# Designing a nanobody against a DUF721 domain-containing protein

Target, a DUF721 domain-containing protein from Bacteroidales: MKRTDPEKIGDVLRQTLSNSGLTDRLYETRAINLWPSVVGDEIAALSSRPMIFKRIMTVYVRNAALRQELNMSRSSLVKIINETLGREVITDIRFR

Starting nanobody, numbered sequentially along its chain: EVQLVESGGGLVQAGGSLRLSCVASGISFDSLSMAWYRQPPGNERDWVATIFPSFTKYADSVKGRFTVSRDNAKNTLYLQMNSLEPEDTATYYCWDQLNKIWGQGTLVTVSS

Predicted structure:
């Protein structure tokens, strides 16, 4: 049936220690990993792996035209990411 | 359950036009990114275009000839293909990037 899943270890710690910092980091990792599914593999390949700090997702995009177009979609992208995860993980995305 | 159904494929002469449709159920188009891919006979699937709520990005090979649009009230994604070339012959698929769901495909054949 199983080997211990890293997600299950985090859940056990949450139940016994009540550590909201571990939960936040878990959801941040999920949001980062969701990025290729949100924008598609082709656009994800033109961008860096996202980073999250203080609920702001930062993504580097070399192509200036694509960066400008992504900036115009920021509120939609934040909404899609948070709704998919069922939690307000990020409040903004910055494309640099 | 998310389902995608493409239609509108067929035989068309070079220089002609064709409009493909992709009807989605189980999702709302206004909150998701969708894409068109195509698979030429005997080849791998190639990316054609990705549409977001506010913009569309196209593969260089189709830019200027193909236009993606959507009708959110009908949950339908369109691919308008103009100035078709024999190299555009392929089965065209719509793709839900978030849910990882392909449509069944619709065949487009461009004769010279």
């Amino acid at each position: 049936m199983k080997r211990t899943d890293p997600e299950k270890i985090g859940d056990v710690l949450r139940q016994t220690l009540s550590n909201s910092g571990l939960t936040d980091r878990l959801y941040e990792t999920r949001a980062i990993n969701l990025w290729p599914s949100v924008v598609g593999d082709e656009i994800a390949a033109l961008s860096s792996r996202p980073m999250i700090f203080k609920r702001i997702m930062t993504v580097y995009v070399r192509n200036a035209a694509l960066r400008q177009e992504l900036n115009m979609s920021r509120s939609s992208l934040v909404k899609i990411i948070n709704e998919t995860l069922g939690r307000e993980v990020i409040t903004d995305i910055r494309f640099r | 359950e998310v389902q995608l159904v493409e239609s509108g494929g067929g035989l068309v002469q070079a220089g002609g036009s064709l409009r493909l449709s992709c009807v989605a159920s189980g999702i709302s188009f206004d909150s998701l990114s969708m894409a068109w891919y195509r698979q030429p006979p005997g080849n791998e699937r190639d990316w054609v275009a990705t549409i977001f709520p506010s913009f569309t990005k196209y593969a260089d090979s189709v830019k200027g000839r193909f236009t993606v649009s959507r009708d959110n009230a009908k949950n339908t994604l369109y691919l308008q293909m103009n100035s078709l070339e024999p190299e555009d012959t392929a089965t065209y698929y719509c793709w839900d990037q978030l849910n990882k769901i392909w449509g069944q495909g619709t065949l487009v054949t461009v004769s010279s």

Every structure and binding effect here is a computed estimate, not a measurement.

## Contacts of the three CDR loops

Problem: In CDR1, binder Leu32 grazes target Ile80. Would L32P be preferred over the starting template?

Solution: No, the template is predicted to bind better. The variant has no reliable pose, which so faint a contact does not explain. Proline may constrain the loop awkwardly in this setting.

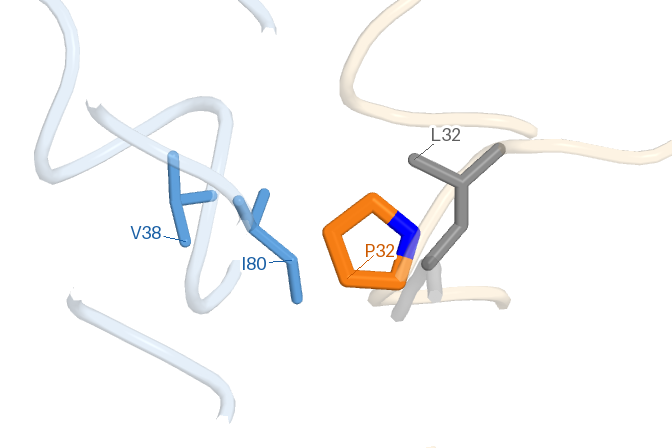
L32P beside target Val38 and Ile80, with the old side chain gray, the new one orange and target residues blue. The close-ups each come from a single predicted structure, whose polar contacts are dashed; the text goes by what most predictions agree on, which may be fewer bonds.

Problem: In CDR2, Thr50 brushes target Val39 and Glu42, while Phe55 rests against target Leu66, Glu69 and Leu70. Does predicted binding drop with T50I/F55D?

Solution: Yes, steeply, and no convincing pose emerges. Aspartate seems ill suited to two leucines and a like-charged glutamate, though isoleucine may share the blame.

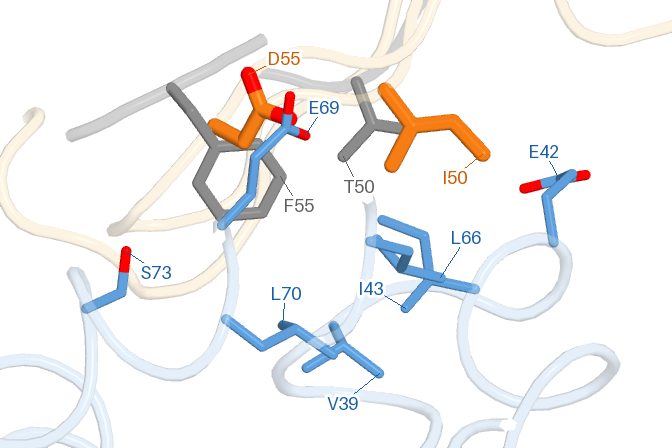
T50I/F55D overlaid on the template pose, near target Val39, Glu42, Leu66 and Glu69.

Problem: In CDR3, Leu98 lies against target Ser37 and Val38. Is L98A a predicted improvement or regression?

Solution: A large regression, with placement uncertain. Alanine is probably too short to cover this patch of helix.

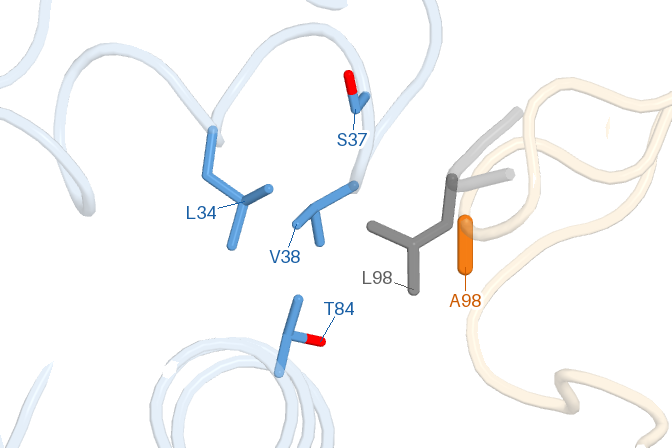
L98A overlaid on the template pose, near target Ser37 and Val38.

Problem: Phe52 in CDR2 contacts target Val39 and Ile43, and Gln97 in CDR3 skims target Ser37 through Asp41. How does F52M/Q97N affect predicted affinity?

Solution: It rises greatly, and this variant becomes the template. Met52 keeps both contacts, Asn97 settles against target Gly40, and binder Thr50 now meets target Ile43. A flexible chain and a shorter amide may allow closer seating, but their contributions cannot be separated.

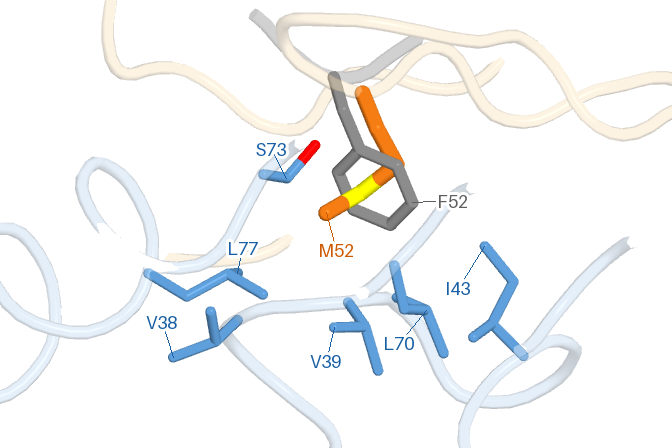
F52M beside target Val39, Ile43 and Leu70.

## Positions 50 and 55, CDR3 and their neighbors

Problem: Thr50 and Phe55 both touch target Ile43, with Phe55 also covering target Leu66, Glu69 and Leu70. Would T50M/F55R be favored over the template?

Solution: No, the template is expected to bind far better. The variant finds no dependable pose. Methionine may crowd the interface, or arginine may suit the largely nonpolar patch poorly.

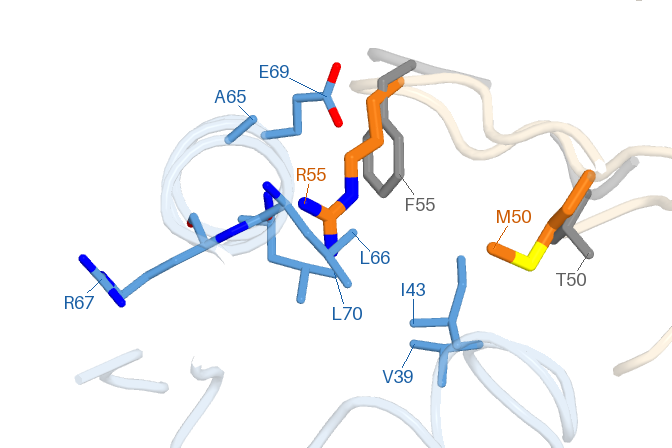
T50M/F55R overlaid on the template pose, near target Ile43, Leu66 and Glu69.

Problem: Thr50 adjoins target Ile43, and Leu98 both packs against target Ser37 and shares a backbone hydrogen bond with it. Does T50L/L98Q lower modelled binding?

Solution: Yes, sharply, leaving the pose unresolved. Extra bulk at 50 or polarity at 98 could be responsible.

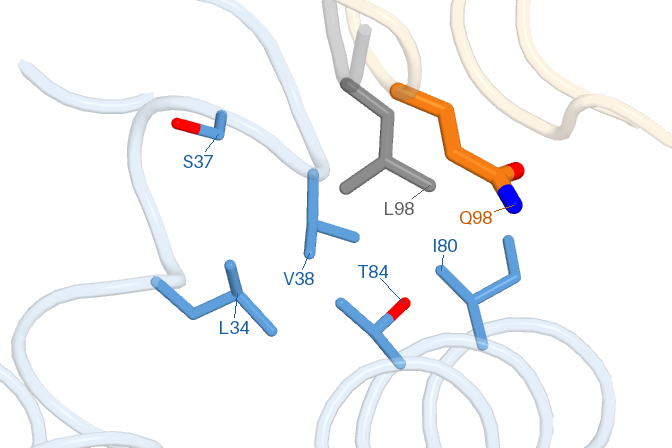
L98Q overlaid on the template pose, near target Leu34, Ser37 and Val38.

Problem: Ser31 in CDR1 just reaches target Ile80, and Asn97 sits against target Gly40. Is S31T/N97R a computed improvement or regression?

Solution: A major regression, without a trustworthy pose. Arginine may be too long for a close approach to glycine, although threonine's effect is unknown.

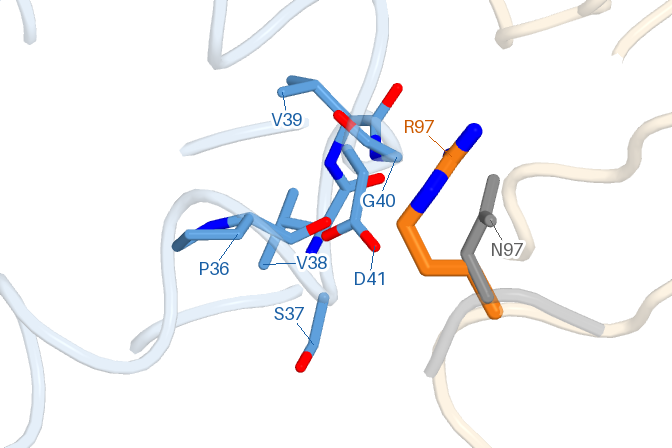
N97R overlaid on the template pose, near target Gly40 and Asp41.

Problem: Phe55 spans target Ile43, Leu66, Glu69 and Leu70, while Leu98 holds target Ser37. What does F55M/L98Q do to expected affinity?

Solution: It falls greatly, and the binder shifts. Met55 keeps only target Leu70, and Gln98 merely brushes target Ser37. Binder Ser33 loses its hydrogen bond to the backbone of target Val38, and Thr50 leaves target Ile43. Met52 gains target Val38 and Pro53 trades target Ser76 for Ile80, but these apparently cannot offset two weakened anchors.

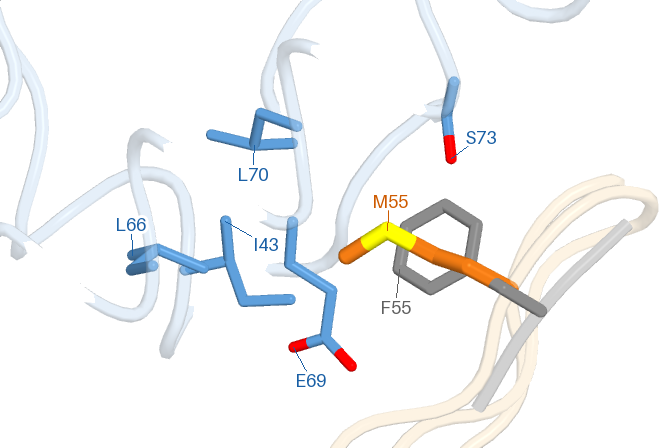
F55M near target Ile43, Leu66 and Leu70, with the template overlaid on the new pose.

Problem: Ser54 in CDR2 hydrogen-bonds to target Ser73, and Asn97 contacts target Gly40. Would S54D/N97H be preferred?

Solution: No, predicted binding is better for the template. Asp54 keeps the bond and His97 adds target Ser37 to Gly40, while framework Tyr37 loses its packing against target Glu42. These small changes do not clearly explain the decline.

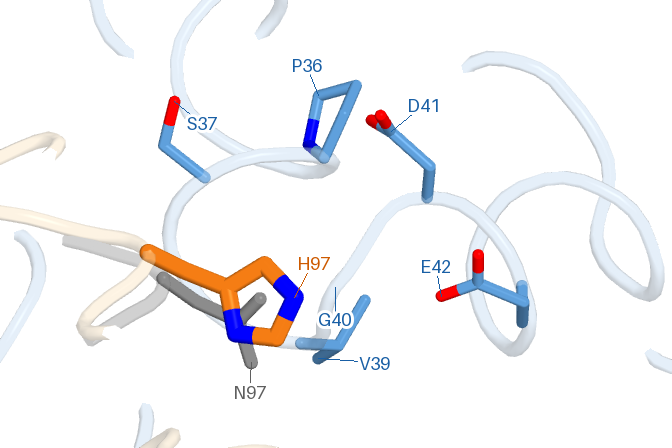
N97H beside target Ser37 and Gly40.

Problem: Leu98 meets target Ser37 through packing and a backbone hydrogen bond. Does computed binding drop with L98T?

Solution: Yes, by a wide margin. Thr98 hardly reaches target Ser37, and the bond disappears. Together with alanine's result, this suggests that leucine's nonpolar reach helps hold the backbone in place.

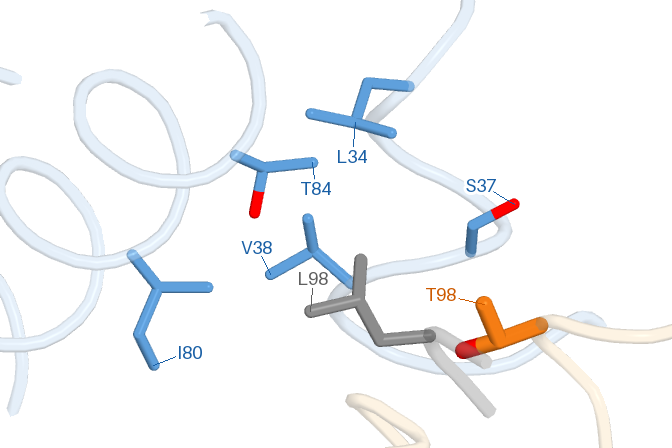
L98T beside target Leu34, Ser37 and Val38.

Problem: Thr50 nestles against target Ile43. Is T50F an expected improvement or regression?

Solution: A severe regression, with no credible pose. This replacement stands alone, and it supports the inference that position 50 has little spare room.

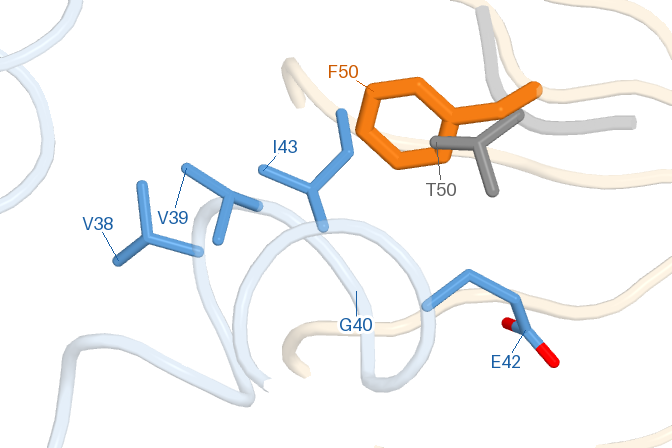
T50F beside target Val39, Glu42 and Ile43.

Problem: Asn97 and Leu98 contact target Gly40 and Ser37, respectively. How does N97M/L98K affect modelled affinity?

Solution: It decreases greatly, and the docking is uncertain. Lysine may bring charge into a nonpolar niche, while methionine may be too long beside the glycine.

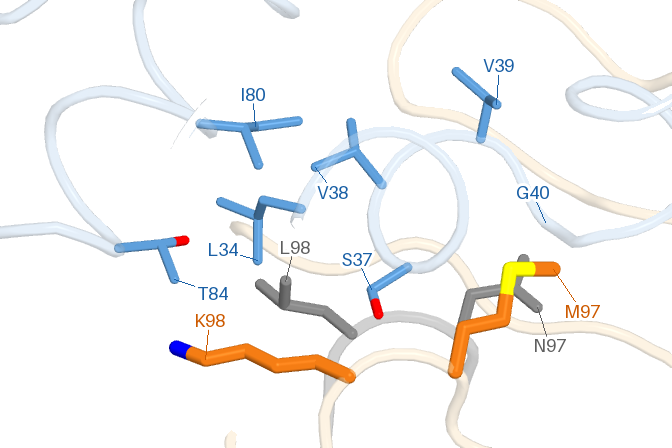
N97M/L98K beside target Ser37, Val38 and Gly40.

Problem: Thr50 touches target Ile43, as does Phe55 alongside target Leu66, Glu69 and Leu70. Would T50R/F55H be favored?

Solution: No, the template is predicted to bind much better. No firm pose appears. Arginine probably crowds position 50, and histidine offers a smaller, more polar ring to the leucines.

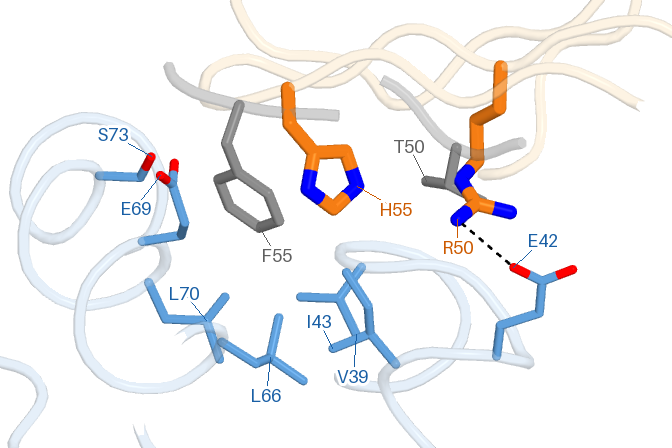
T50R/F55H beside target Glu42, Ile43, Leu66 and Leu70.

## CDR2 and the adjoining loops

Problem: Met52 lies on target Val39 and Ile43. Does M52Y reduce predicted binding?

Solution: Yes, drastically, and the pose becomes unreliable. Since the starting design accommodates phenylalanine here, tyrosine's hydroxyl may add unwelcome length and polarity.

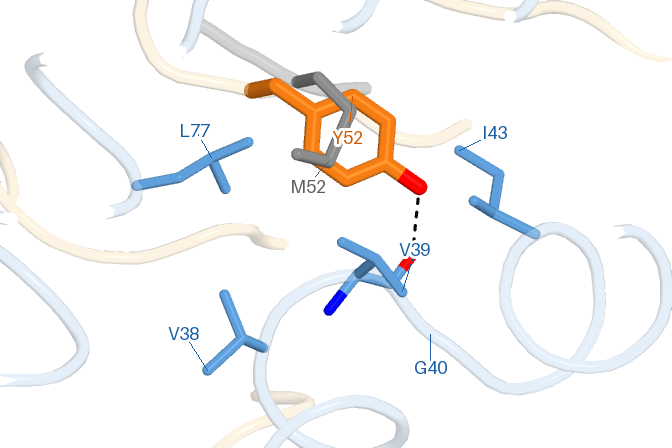
M52Y beside target Val39, Ile43 and Leu77.

Problem: Thr50 rests on target Ile43, and Asn97 on target Gly40. Is T50K/N97T a modelled improvement or regression?

Solution: A large regression, with no settled pose. Lysine fits the pattern of larger residues faring poorly at 50, though threonine at 97 may contribute.

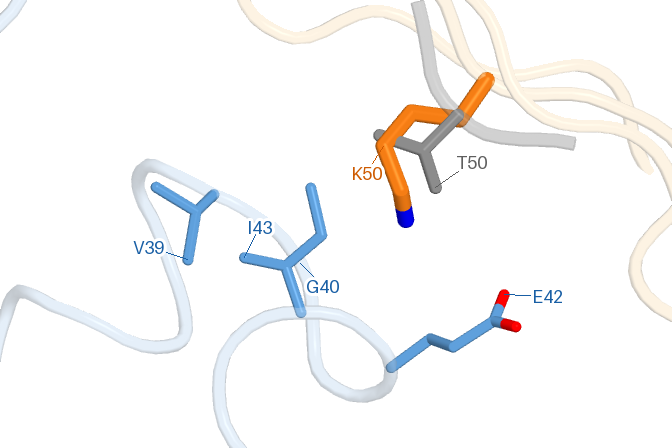
T50K overlooking target Val39, Glu42 and Ile43.

Problem: Ser31 grazes target Ile80, and Phe55 covers target Ile43, Leu66, Glu69 and Leu70. What is the effect of S31A/F55Y on computed affinity?

Solution: It drops greatly. Ala31 makes no lasting contact, and Tyr55 exchanges target Leu70 for Ala65. Met52 picks up target Leu70, and binder Ser33 moves its hydrogen bond from target Val38 to Val39. Binder Tyr37 and Pro53 lose their packing on target Glu42 and Ser76. The hydroxyl may displace the ring, but the contacts do not explain so large a loss.

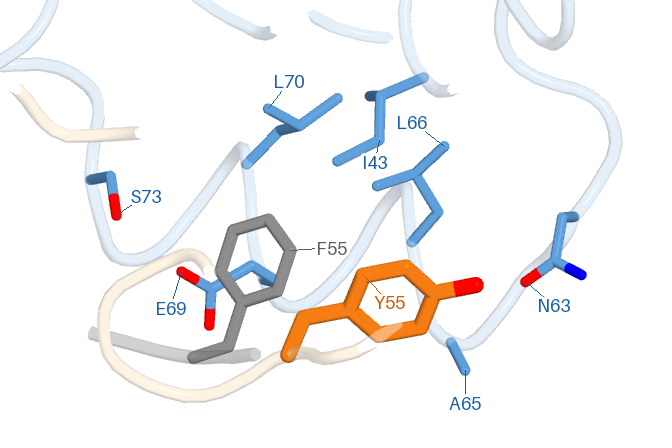
F55Y beside target Ala65, Leu66 and Leu70.

Problem: Leu32 has no stable target contact in this template, and Pro53 in CDR2 leans on target Ser76. Would L32P/P53G be preferred?

Solution: Yes, it is predicted to bind better and becomes the template. Pro32 packs against target Val38, Leu77 and Ile80, while Gly53 brushes target Glu69. Met52 gains target Leu70, and Ser33 now bonds to the backbone of target Val39 instead of Val38. Binder Tyr37 loses its packing on target Glu42, and Ser54 its bond to target Ser73. L32P fares poorly in the first step, so context evidently matters: flexibility from glycine, or the earlier F52M/Q97N, may let proline reach this hydrophobic patch.

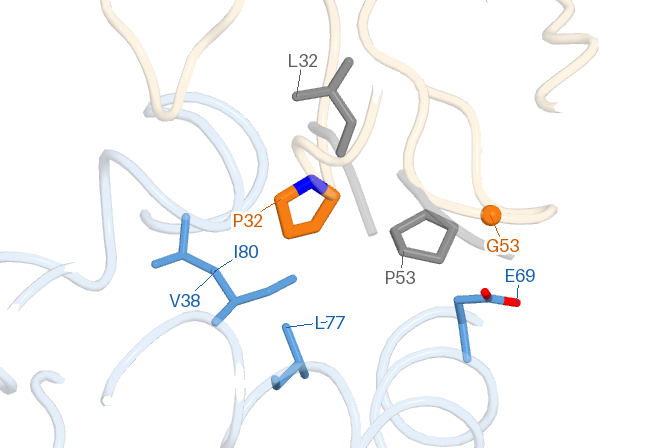
L32P/P53G near target Val38, Glu69, Leu77 and Ile80, with the previous template overlaid on the new pose.

Problem: Met52 now contacts target Val39, Ile43, Leu70 and Leu77, and Lys100 in CDR3 hydrogen-bonds to target Ser37. Does expected binding drop with M52D/K100L?

Solution: Yes, heavily, with no clear pose. Burying aspartate among four hydrophobic residues is probably costly, and leucine cannot supply lysine's side-chain hydrogen bond.

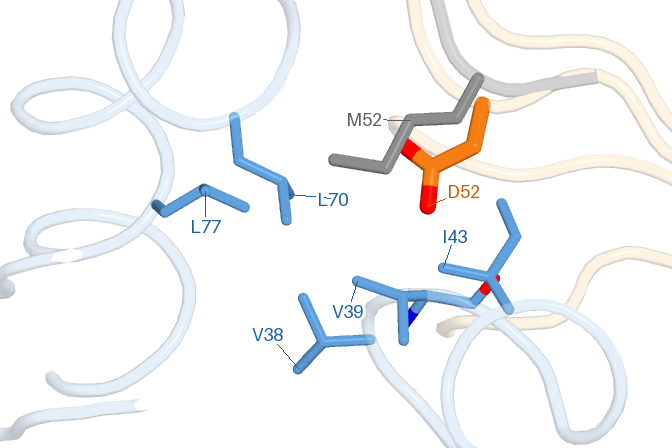
M52D overlaid on the template pose, near target Val39, Ile43, Leu70 and Leu77.

Problem: Met52 sits among target Val39, Ile43, Leu70 and Leu77. Is M52L a predicted improvement or regression?

Solution: An improvement, and it is carried forward. Leu52 keeps all but target Leu77. Ser33 regains its hydrogen bond to the backbone of target Val38, and Phe55 reaches target Asn63. The compact, branched side chain may let its neighbors sit closer.

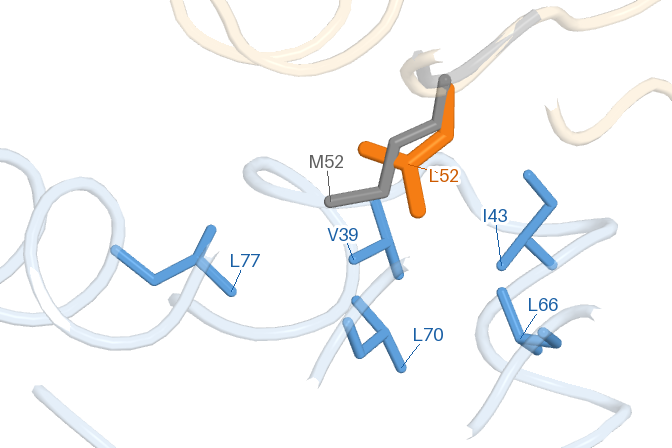
M52L beside target Val39, Ile43 and Leu70.

## What this target wants from a binder

The best design carries L32P/F52L/P53G/Q97N. It has a confidently modelled interface and is predicted to bind far better than the start.

Its sequence: EVQLVESGGGLVQAGGSLRLSCVASGISFDSPSMAWYRQPPGNERDWVATILGSFTKYADSVKGRFTVSRDNAKNTLYLQMNSLEPEDTATYYCWDNLNKIWGQGTLVTVSS

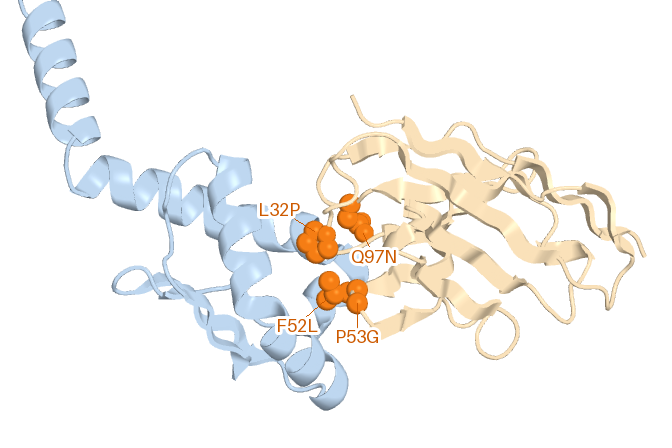
The whole final complex, with the target pale blue, the binder pale orange and side chains that differ from the start as orange spheres.

The predictions favor nonpolar side chains fitted closely to the target's helices. Binder Leu52 covers target Val39, Ile43 and Leu70; Phe55 spans target Ile43, Leu46 and the surface from Asn63 to Glu69; and Leu98 covers target Leu34, Ser37 and Val38. Pro32 adds packing on target Val38, Leu77 and Ile80, but is favored only in a background that includes Gly53.

Modestly sized polar residues appear to suit the close approaches: Thr50 against target Ile43, Asn97 against target Gly40, and Ser33 bonding to the target backbone from Val38 to Gly40. Further hydrogen bonds join Ser54 to target Glu69, and Lys100 and the Leu98 backbone to target Ser37. Binder Trp47 and Lys57 pack against target Glu42.

The predictions most directly disfavor phenylalanine at 50, tyrosine at 52, and alanine or threonine at 98. Paired replacements also caution, less conclusively, against other large residues at 50, charge at 52 or 98, and giving up Phe55 or Asn97.